Variants of an antibody Fv against the copper chaperone CopZ

The starting design is an antibody Fv that sits against the copper chaperone CopZ from Salinibacter, with its heavy-chain loops spread over two helices and the loops beside them.

Target sequence: MKREQAAFDVPDMKCSGCVERVQSVLSRLDGVQSAAADLEAKTATVRYDADRTSPEALLETIEEVGYSPTRA

Starting design: VH: EVQLVQSGAEVKKPGSSVKVSCKASGYTFGYFGHSWVRQAPGQGLEWMGVIDLLFDTTNYAQKFQGRVTITADESTSTAYMELSSLRSEDTAVYYCAREIFSEEPFLAYWGQGTLVTVSS VL: NFMLTQPHSVSESPGKTVTISCTRSSGSITSDYVQWYQQRPGSAPTTVIYENNKRPSGVPDRFSGSIDSSSNSASLTISGLKTEDEADYYCQSLDSSTDSLVFGGGTKLTVL

Computed backbone of the complex, before any changes:
Amino acid sequence: MKREQAAFDVPDMKCSGCVERVQSVLSRLDGVQSAAADLEAKTATVRYDADRTSPEALLETIEEVGYSPTRA
Amino acid sequence: EVQLVQSGAEVKKPGSSVKVSCKASGYTFGYFGHSWVRQAPGQGLEWMGVIDLLFDTTNYAQKFQGRVTITADESTSTAYMELSSLRSEDTAVYYCAREIFSEEPFLAYWGQGTLVTVSS
Amino acid sequence: NFMLTQPHSVSESPGKTVTISCTRSSGSITSDYVQWYQQRPGSAPTTVIYENNKRPSGVPDRFSGSIDSSSNSASLTISGLKTEDEADYYCQSLDSSTDSLVFGGGTKLTVL
């Protein structure tokens, strides 16, 4: 297990429901240990196993549910 | 590419039930809500309900409460809508549709529709 | 609970502009986003406008949406009408008190 952390700017998270959805999809992804999204900061922070997932996969997951993330 | 492929047309007698399937591909099935919408011949669109596997919720339009059951099987990426106690007024094309959720849900991708005919 | 009311039909010539209205019966049209769907005969609906005035990828910019809070209505405007625009058009909004999707009654657009 390679424990790493990535942070993403997600400026189009505009509501608490948006935050809940982003957190939930990231938390369900294989290899993710924890995910926290912050509405005020417009960020998502993910701790993950780098042997099982990657920042690119995390970014694609946020994009899939309709948001425009960039790596922080 | 996102695809929703529904089961084939059905002919049913009044009082029976129908279960329509909607097989999803091209996306992660459990991330999105899936709605069912029907359209009687020559009529408009009528929302029936939604299942959202991400939050493990279902919600039905009041008109169909007690007669409709919406389920899903995440392992097969398939949503189902079952309508019971069928009447001739239930003759319609039944669509499944995948929600996109930005701030509010809306129906971005639609299945091809399933004609259900209820006749005696 | 509210209804969305659309004209039953509208018609206009190719190259012209048509506007389809969608009036909300109670509560404010601005409380929830308005979507517009196009349905050609024999086909499933497709989204042409979402979140009041946004176009999905692939929808031409001659399709536009607007909100008029003074008349409590939304409008779909199609400029430069083409014969392939002949279809039924539905507005839709969320009833947040019940988390239900509400559709307008639909408008048949005829391109003469």
């Amino acid at each position: 297990m390679k424990r790493e952390q990535a942070a993403f700017d997600v400026p189009d998270m505009k509501c608490s429901g948006c935050v809940e959805r982003v957190q939930s999809v990231l938390s369900r992804l294989d290899g993710v240990q924890s995910a926290a999204a912050d509405l005020e900061a417009k960020t998502a922070t993910v701790r993950y196993d780098a042997d099982r997932t990657s920042p690119e996969a995390l970014l694609e997951t946020i994009e899939e549910v309709g948001y425009s993330p960039t790596r922080a | 590419e996102v695809q929703l492929v529904q089961s084939g047309a059905e002919v049913k007698k009044p009082g029976s039930s129908v279960k329509v399937s909607c097989k999803a591909s091209g996306y992660t099935f459990g991330y999105f809500g899936h709605s069912w919408v029907r359209q009687a011949p020559g009529q408009g669109l009528e929302w029936m309900g939604v299942i959202d596997l991400l939050f493990d919720t279902t919600n039905y339009a009041q008109k169909f409460q007690g007669r409709v059951t919406i389920t899903a099987d995440e392992s097969t990426s398939t949503a189902y809508m079952e309508l019971s106690s069928l009447r001739s007024e239930d003759t319609a094309v039944y669509y499944c549709a995948r929600e996109i959720f930005s701030e509010e849900p809306f129906l971005a991708y639609w299945g091809q529709g399933t004609l259900v005919t209820v006749s005696s | 609970n509210f209804m969305l009311t659309q004209p039953h039909s509208v018609s206009e010539s190719p190259g012209k502009t048509v506007t389809i209205s969608c009036t909300r019966s109670s509560g404010s049209i601005t409380s929830d986003y308005v979507q517009w769907y196009q349905q050609r005969p024999g086909s499933a609906p497709t989204t042409v406008i979402y979140e009041n005035n946004k176009r999905p990828s692939g929808v031409p910019d001659r399709f536009s949406g607007s909100i008029d809070s003074s008349s409590n209505s939304a409008s779909l405007t199609i400029s430069g009408l083409k014969t392939e625009d002949e279809a039924d058009y539905y507005c839709q909004s969320l009833d947040s008190s019940t988390d239900s999707l509400v559709f307008g009654g639909g408008t048949k657009l005829t391109v003469l």

All structures and binding outcomes here are computed, and none is measured in the lab. Binder residues carry H: for the heavy chain or L: for the light chain, and target residues have no prefix. Numbering runs sequentially along each chain.

On the helices, H:Tyr31 lies against Val25, Thr61, Glu64 and Val65, with H:Phe32 alongside. H:Leu54 and H:Phe55 cover the stretch from Glu20 to Arg28, while H:Asp52 and H:Glu74 form salt bridges with Arg21 and Arg28, respectively. From CDR-H3, H:Phe101 meets Gly17 and Arg21, and H:Glu103 reaches the loop residues Lys14 and Cys15.

1. Is the effect of H:Y31F on affinity positive, negative, or null? Prediction: Positive, and the change is carried forward. This CDR-H1 ring keeps its contacts with Val25, Thr61, Glu64 and Val65, the backbone hydrogen bond to Arg21 persists, and H:Phe55 gains contact with Ser24. Only a hydroxyl is removed, which suggests that the valine-lined patch prefers a fully nonpolar ring.

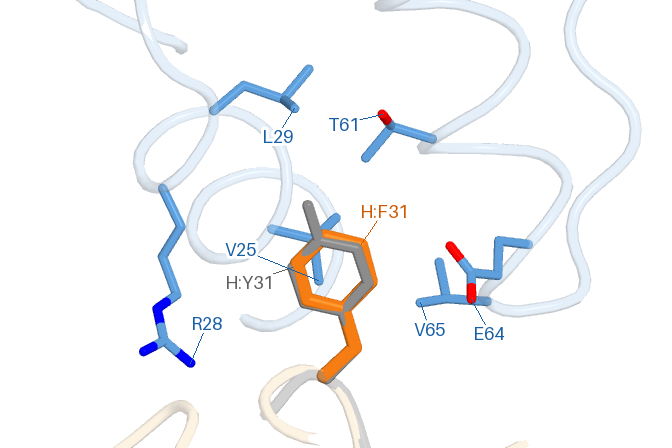
H:Y31F beside Val25, Arg28, Leu29, Thr61, Glu64 and Val65, with the old side chain gray, the new one orange and target residues blue. The close-ups each come from a single predicted structure, whose polar contacts are dashed; only those that persist from model to model count as bonds in the text.

2. True or false: the H:S102L variant would outperform the best design so far in binding CopZ? Prediction: True, and the change is kept. In CDR-H3, serine only grazes Lys14, Cys15, Cys18 and Tyr67. Leucine settles against Gly66 and Tyr67 and makes a backbone hydrogen bond to Tyr67. The larger nonpolar side chain probably helps seat CDR-H3 on this target loop.

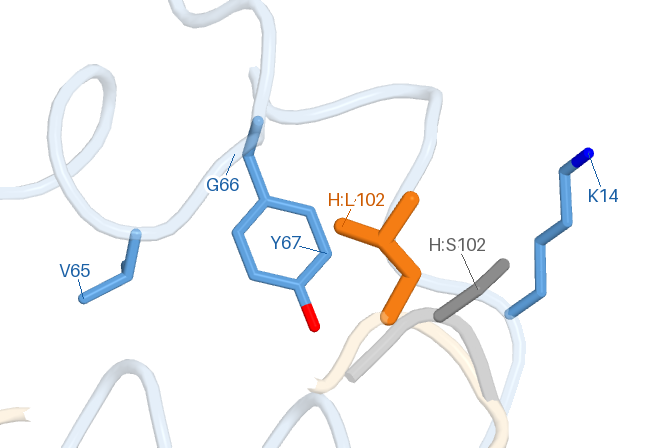
H:S102L with Lys14, Val65, Gly66 and Tyr67.

3. Could H:L54Q boost affinity for the target? Prediction: No, it likely reduces binding sharply. In CDR-H2, leucine rests on Arg21, Ser24, Val25 and Arg28, along one face of a helix. With glutamine, the complex has no reliable modelled arrangement, so there are no new contacts to interpret. A polar amide may be a poor partner for valine and the arginines' hydrocarbon stems.

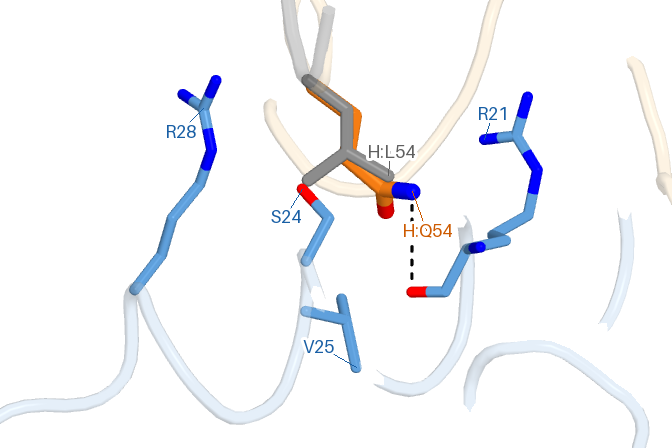
H:L54Q with Arg21, Ser24, Val25 and Arg28.

4. Tighter or looser binding after H:L54W? Prediction: Much looser. Leucine's fit along the helix gives way to an uncertain placement. Tryptophan offers plenty of nonpolar surface, so hydrophobicity alone seems insufficient here, and its double ring may be too large.

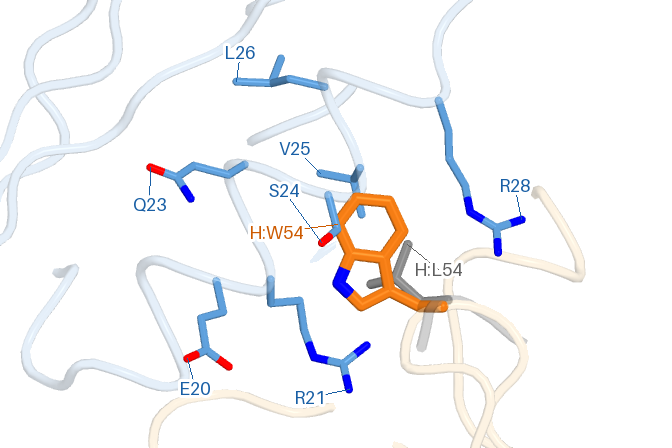
H:L54W laid onto the earlier design's pose, near target residues including Arg21, Ser24, Val25 and Arg28.

5. What happens to binding if we go with H:A108G? Prediction: It is roughly unchanged, and alanine stays. Neither residue makes lasting contact with the target from this CDR-H3 position, so losing the methyl group apparently matters little.

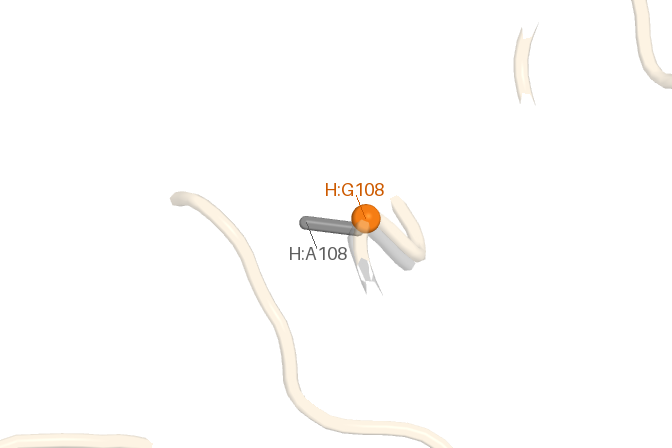
H:A108G, with no target residue close enough to draw.

6. Is the effect of H:F32I on affinity positive, negative, or null? Prediction: Strongly negative. In CDR-H1, phenylalanine presses on Glu64 and Val65, whereas isoleucine merely brushes them and Arg21. H:Phe31 trades Glu64 and Val65 for Leu29, and H:Phe101 loses Gly17. A new hydrogen bond from H:Arg98 to the Glu64 backbone does not compensate. The ring may help position its neighbors as well as cover the helix.

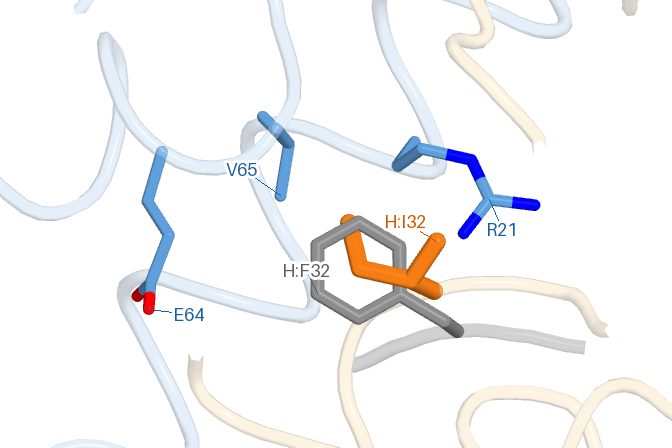
H:F32I with Arg21, Glu64 and Val65.

7. True or false: the H:F32W variant would outperform the best design so far? Prediction: False, it would underperform by a wide margin. Tryptophan retains the contacts with Glu64 and Val65, but H:Leu102 no longer lies against Tyr67. Together with the isoleucine result, this suggests a space suited to phenylalanine's particular size and shape.

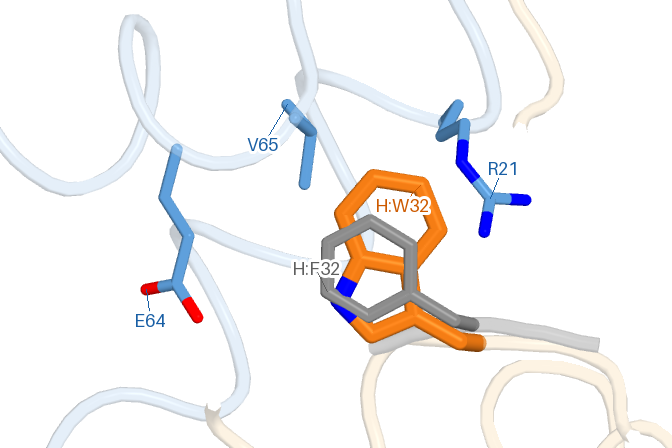
H:F32W with Arg21, Glu64 and Val65.

8. Could L:P56M boost affinity for the target? Prediction: No, binding likely stays level, and proline is retained. This CDR-L2 position has no consistent target contact with either side chain, so methionine presumably finds nothing to grip.

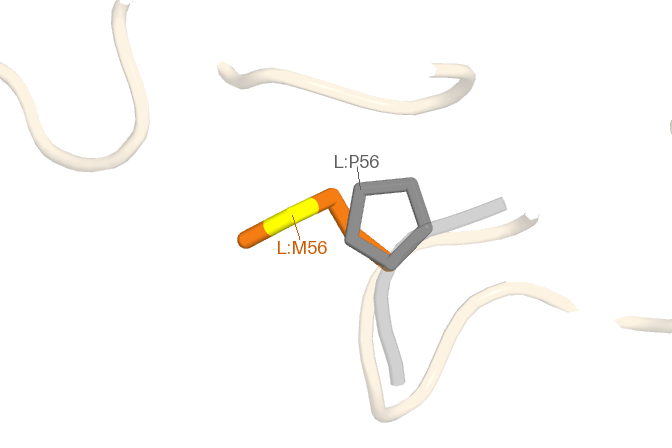
L:P56M, with no target residue near enough to show.

9. Tighter or looser binding after H:E103W? Prediction: Much looser. The CDR-H3 glutamate lies against Lys14 and Cys15, while tryptophan keeps only Cys15. Although no salt bridge is modelled, a flexible, negatively charged side chain may suit this lysine-bearing loop better than a bulky neutral ring.

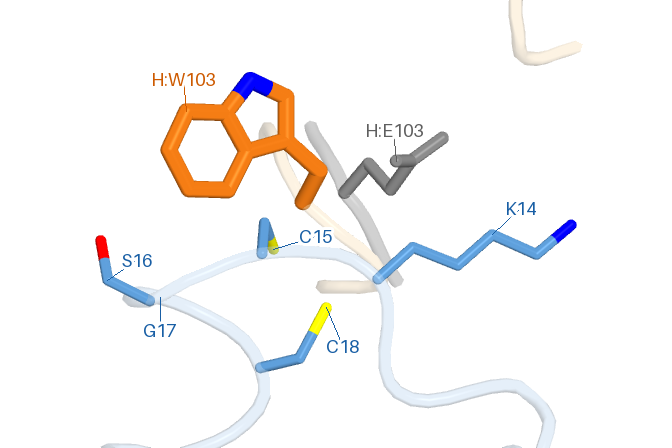
H:E103W with Lys14, Cys15, Ser16, Gly17 and Cys18.

10. What happens to binding if we go with H:L54F? Prediction: It gets far weaker. Leucine's contacts with Arg21, Ser24, Val25 and Arg28 again give way to a complex that cannot be placed with confidence. With one polar and two aromatic replacements faring poorly, the site appears to favor a medium-sized aliphatic side chain.

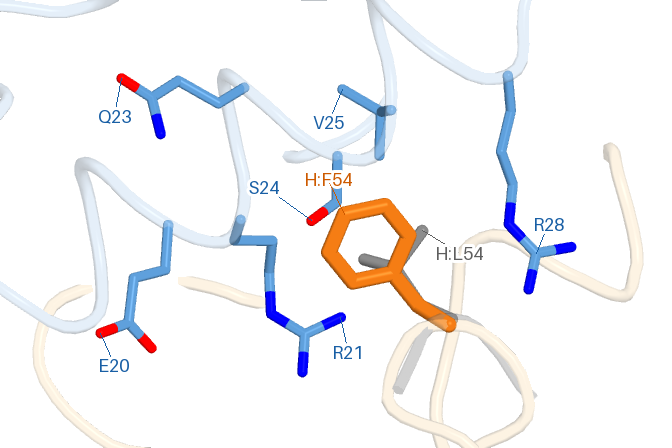
H:L54F laid onto the earlier design's pose, near Glu20, Arg21, Gln23, Ser24, Val25 and Arg28.

11. Is the effect of H:F55D on affinity positive, negative, or null? Prediction: Negative. The CDR-H2 ring covers Glu20 and Arg21, whereas aspartate holds no stable contact. Lost packing is the likely cost, and repulsion from Glu20 may offset any attraction to Arg21.

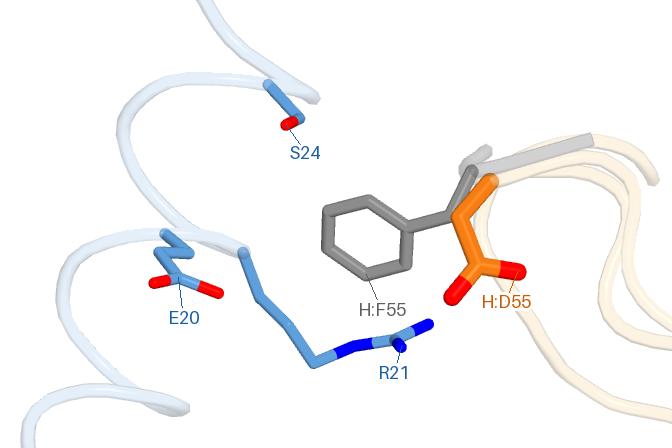
H:F55D with Glu20, Arg21 and Ser24.

12. True or false: the H:Y27V variant would outperform the best design so far? Prediction: False, it would fall far behind. In CDR-H1, tyrosine scarcely reaches Glu64, and valine actually makes firmer contact there, though H:Phe101 loses Gly17. These contacts do not explain so large a drop. Tyrosine may support the shape of its own loop.

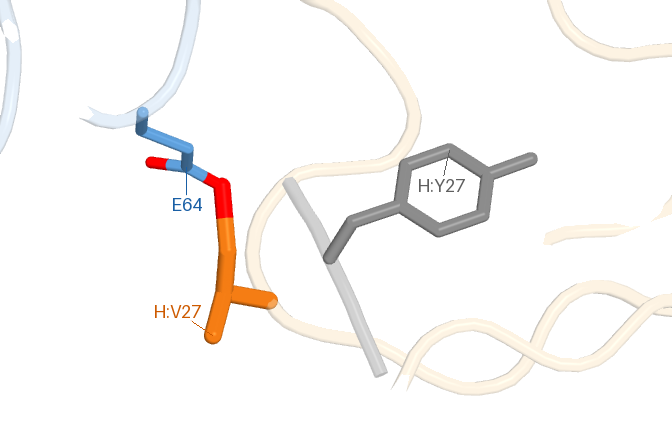
H:Y27V with Glu64.

13. Could H:L53A boost affinity for the target? Prediction: Yes, it likely boosts binding, and the change is carried forward. Both residues only skim Arg28, so the contacts leave the gain unexplained. One possibility is that a smaller side chain lets CDR-H2 settle more comfortably against the helix.

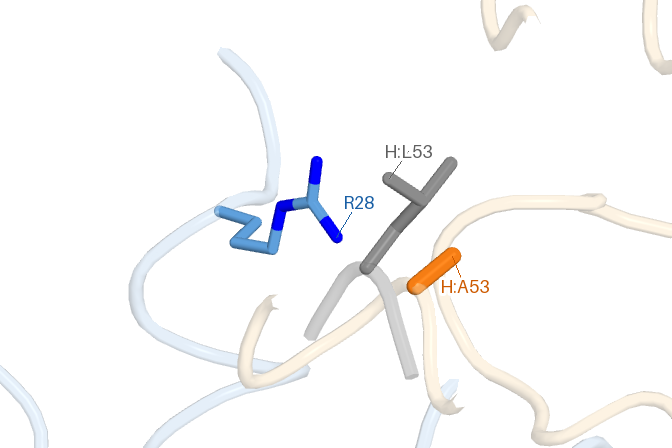
H:L53A with Arg28.

14. Tighter or looser binding after H:I100Q? Prediction: Tighter, and the change is kept. In CDR-H3, isoleucine has only a glancing contact with Val65, while glutamine forms a hydrogen bond to that residue's backbone. Its amide plausibly satisfies an exposed carbonyl at the end of the helix, which a hydrocarbon side chain cannot do.

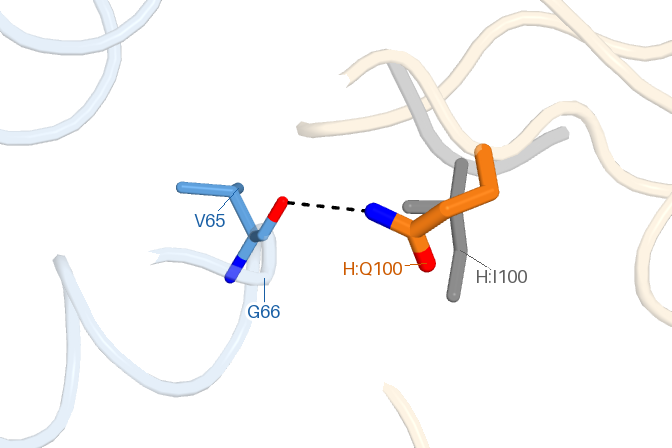
H:I100Q with Val65 and Gly66.

15. What happens to binding if we go with H:E103W now that H:Ala53 and H:Gln100 are in place? Prediction: It again gets far weaker. Where glutamate meets Lys14 and Cys15, tryptophan now spreads over Asp12, Lys14, Cys18 and Tyr67. H:Leu102 also regains packing against Tyr67, which the best design so far lacks. Tryptophan fares poorly with or without touching Lys14, which points to glutamate's charge or slimmer shape as the useful feature.

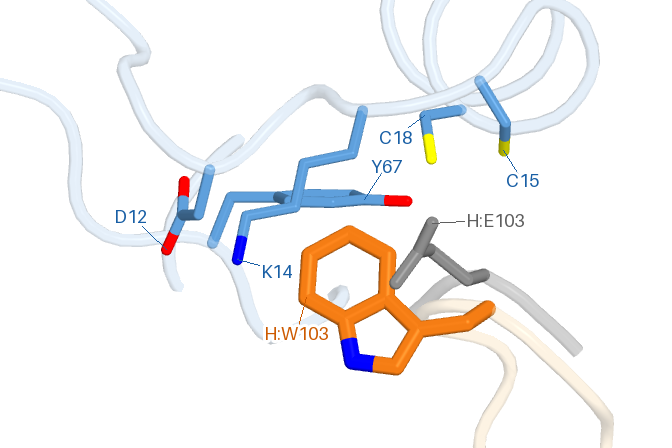
H:E103W with Asp12, Lys14, Cys15, Cys18 and Tyr67.

16. Is the effect of H:F101L on affinity positive, negative, or null? Prediction: Negative, so phenylalanine stays. Leucine preserves this CDR-H3 position's contact with Arg21 and its backbone hydrogen bond to Tyr67, but it loses Gly17, and H:Glu103 loses Cys15. A flat ring probably does better at covering the helix surface that glycine leaves open.

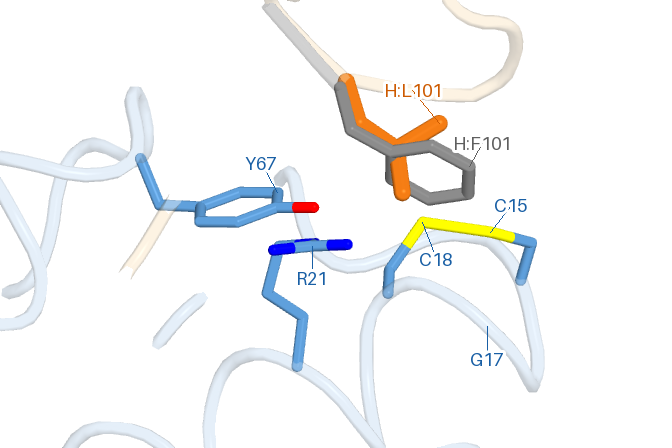
H:F101L with Cys15, Gly17, Cys18, Arg21 and Tyr67.

The best design overall combines H:Y31F, H:L53A, H:I100Q and H:S102L. It has a confidently modelled interface and is predicted to bind far better than the starting design.

Final design: VH: EVQLVQSGAEVKKPGSSVKVSCKASGYTFGFFGHSWVRQAPGQGLEWMGVIDALFDTTNYAQKFQGRVTITADESTSTAYMELSSLRSEDTAVYYCAREQFLEEPFLAYWGQGTLVTVSS VL: NFMLTQPHSVSESPGKTVTISCTRSSGSITSDYVQWYQQRPGSAPTTVIYENNKRPSGVPDRFSGSIDSSSNSASLTISGLKTEDEADYYCQSLDSSTDSLVFGGGTKLTVL

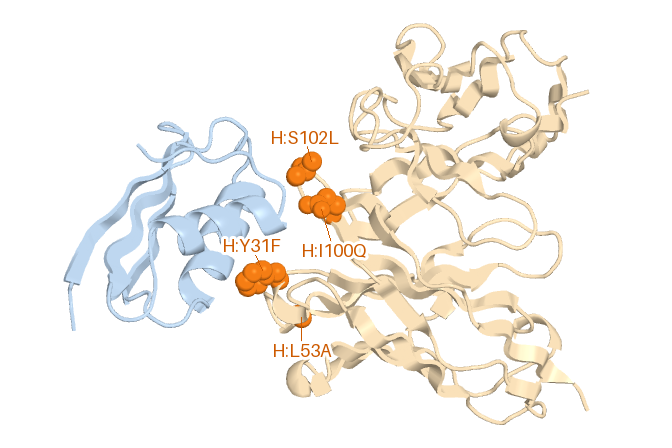
The whole final complex, with the target pale blue, the binder pale orange and the side chains that differ from the start as orange spheres.

What does CopZ want from a binder? The predictions favor closely fitted nonpolar side chains across its two helices. These are phenylalanines at H:31 and H:32 over Glu64 and Val65, leucine at H:54 between Arg21 and Arg28, and phenylalanines at H:55 and H:101 around Arg21. The salt bridges from H:Asp52 and H:Glu74 and the hydrogen bonds from H:Thr28 to Glu64 accompany this packing, though no variant tests them.

Around Val65 to Tyr67, the predictions favor a hydrogen-bonding glutamine at H:100 and a nonpolar leucine at H:102. They also prefer a small alanine at H:53, tyrosine at H:27 and glutamate at H:103 beside Lys14. They argue against a hydroxyl on the H:31 ring, glutamine or aromatics at H:54, aspartate at H:55, tryptophan at H:32 or H:103, and aliphatic replacements for the rings at H:27, H:32 and H:101. On this surface, fit appears to count for more than added bulk.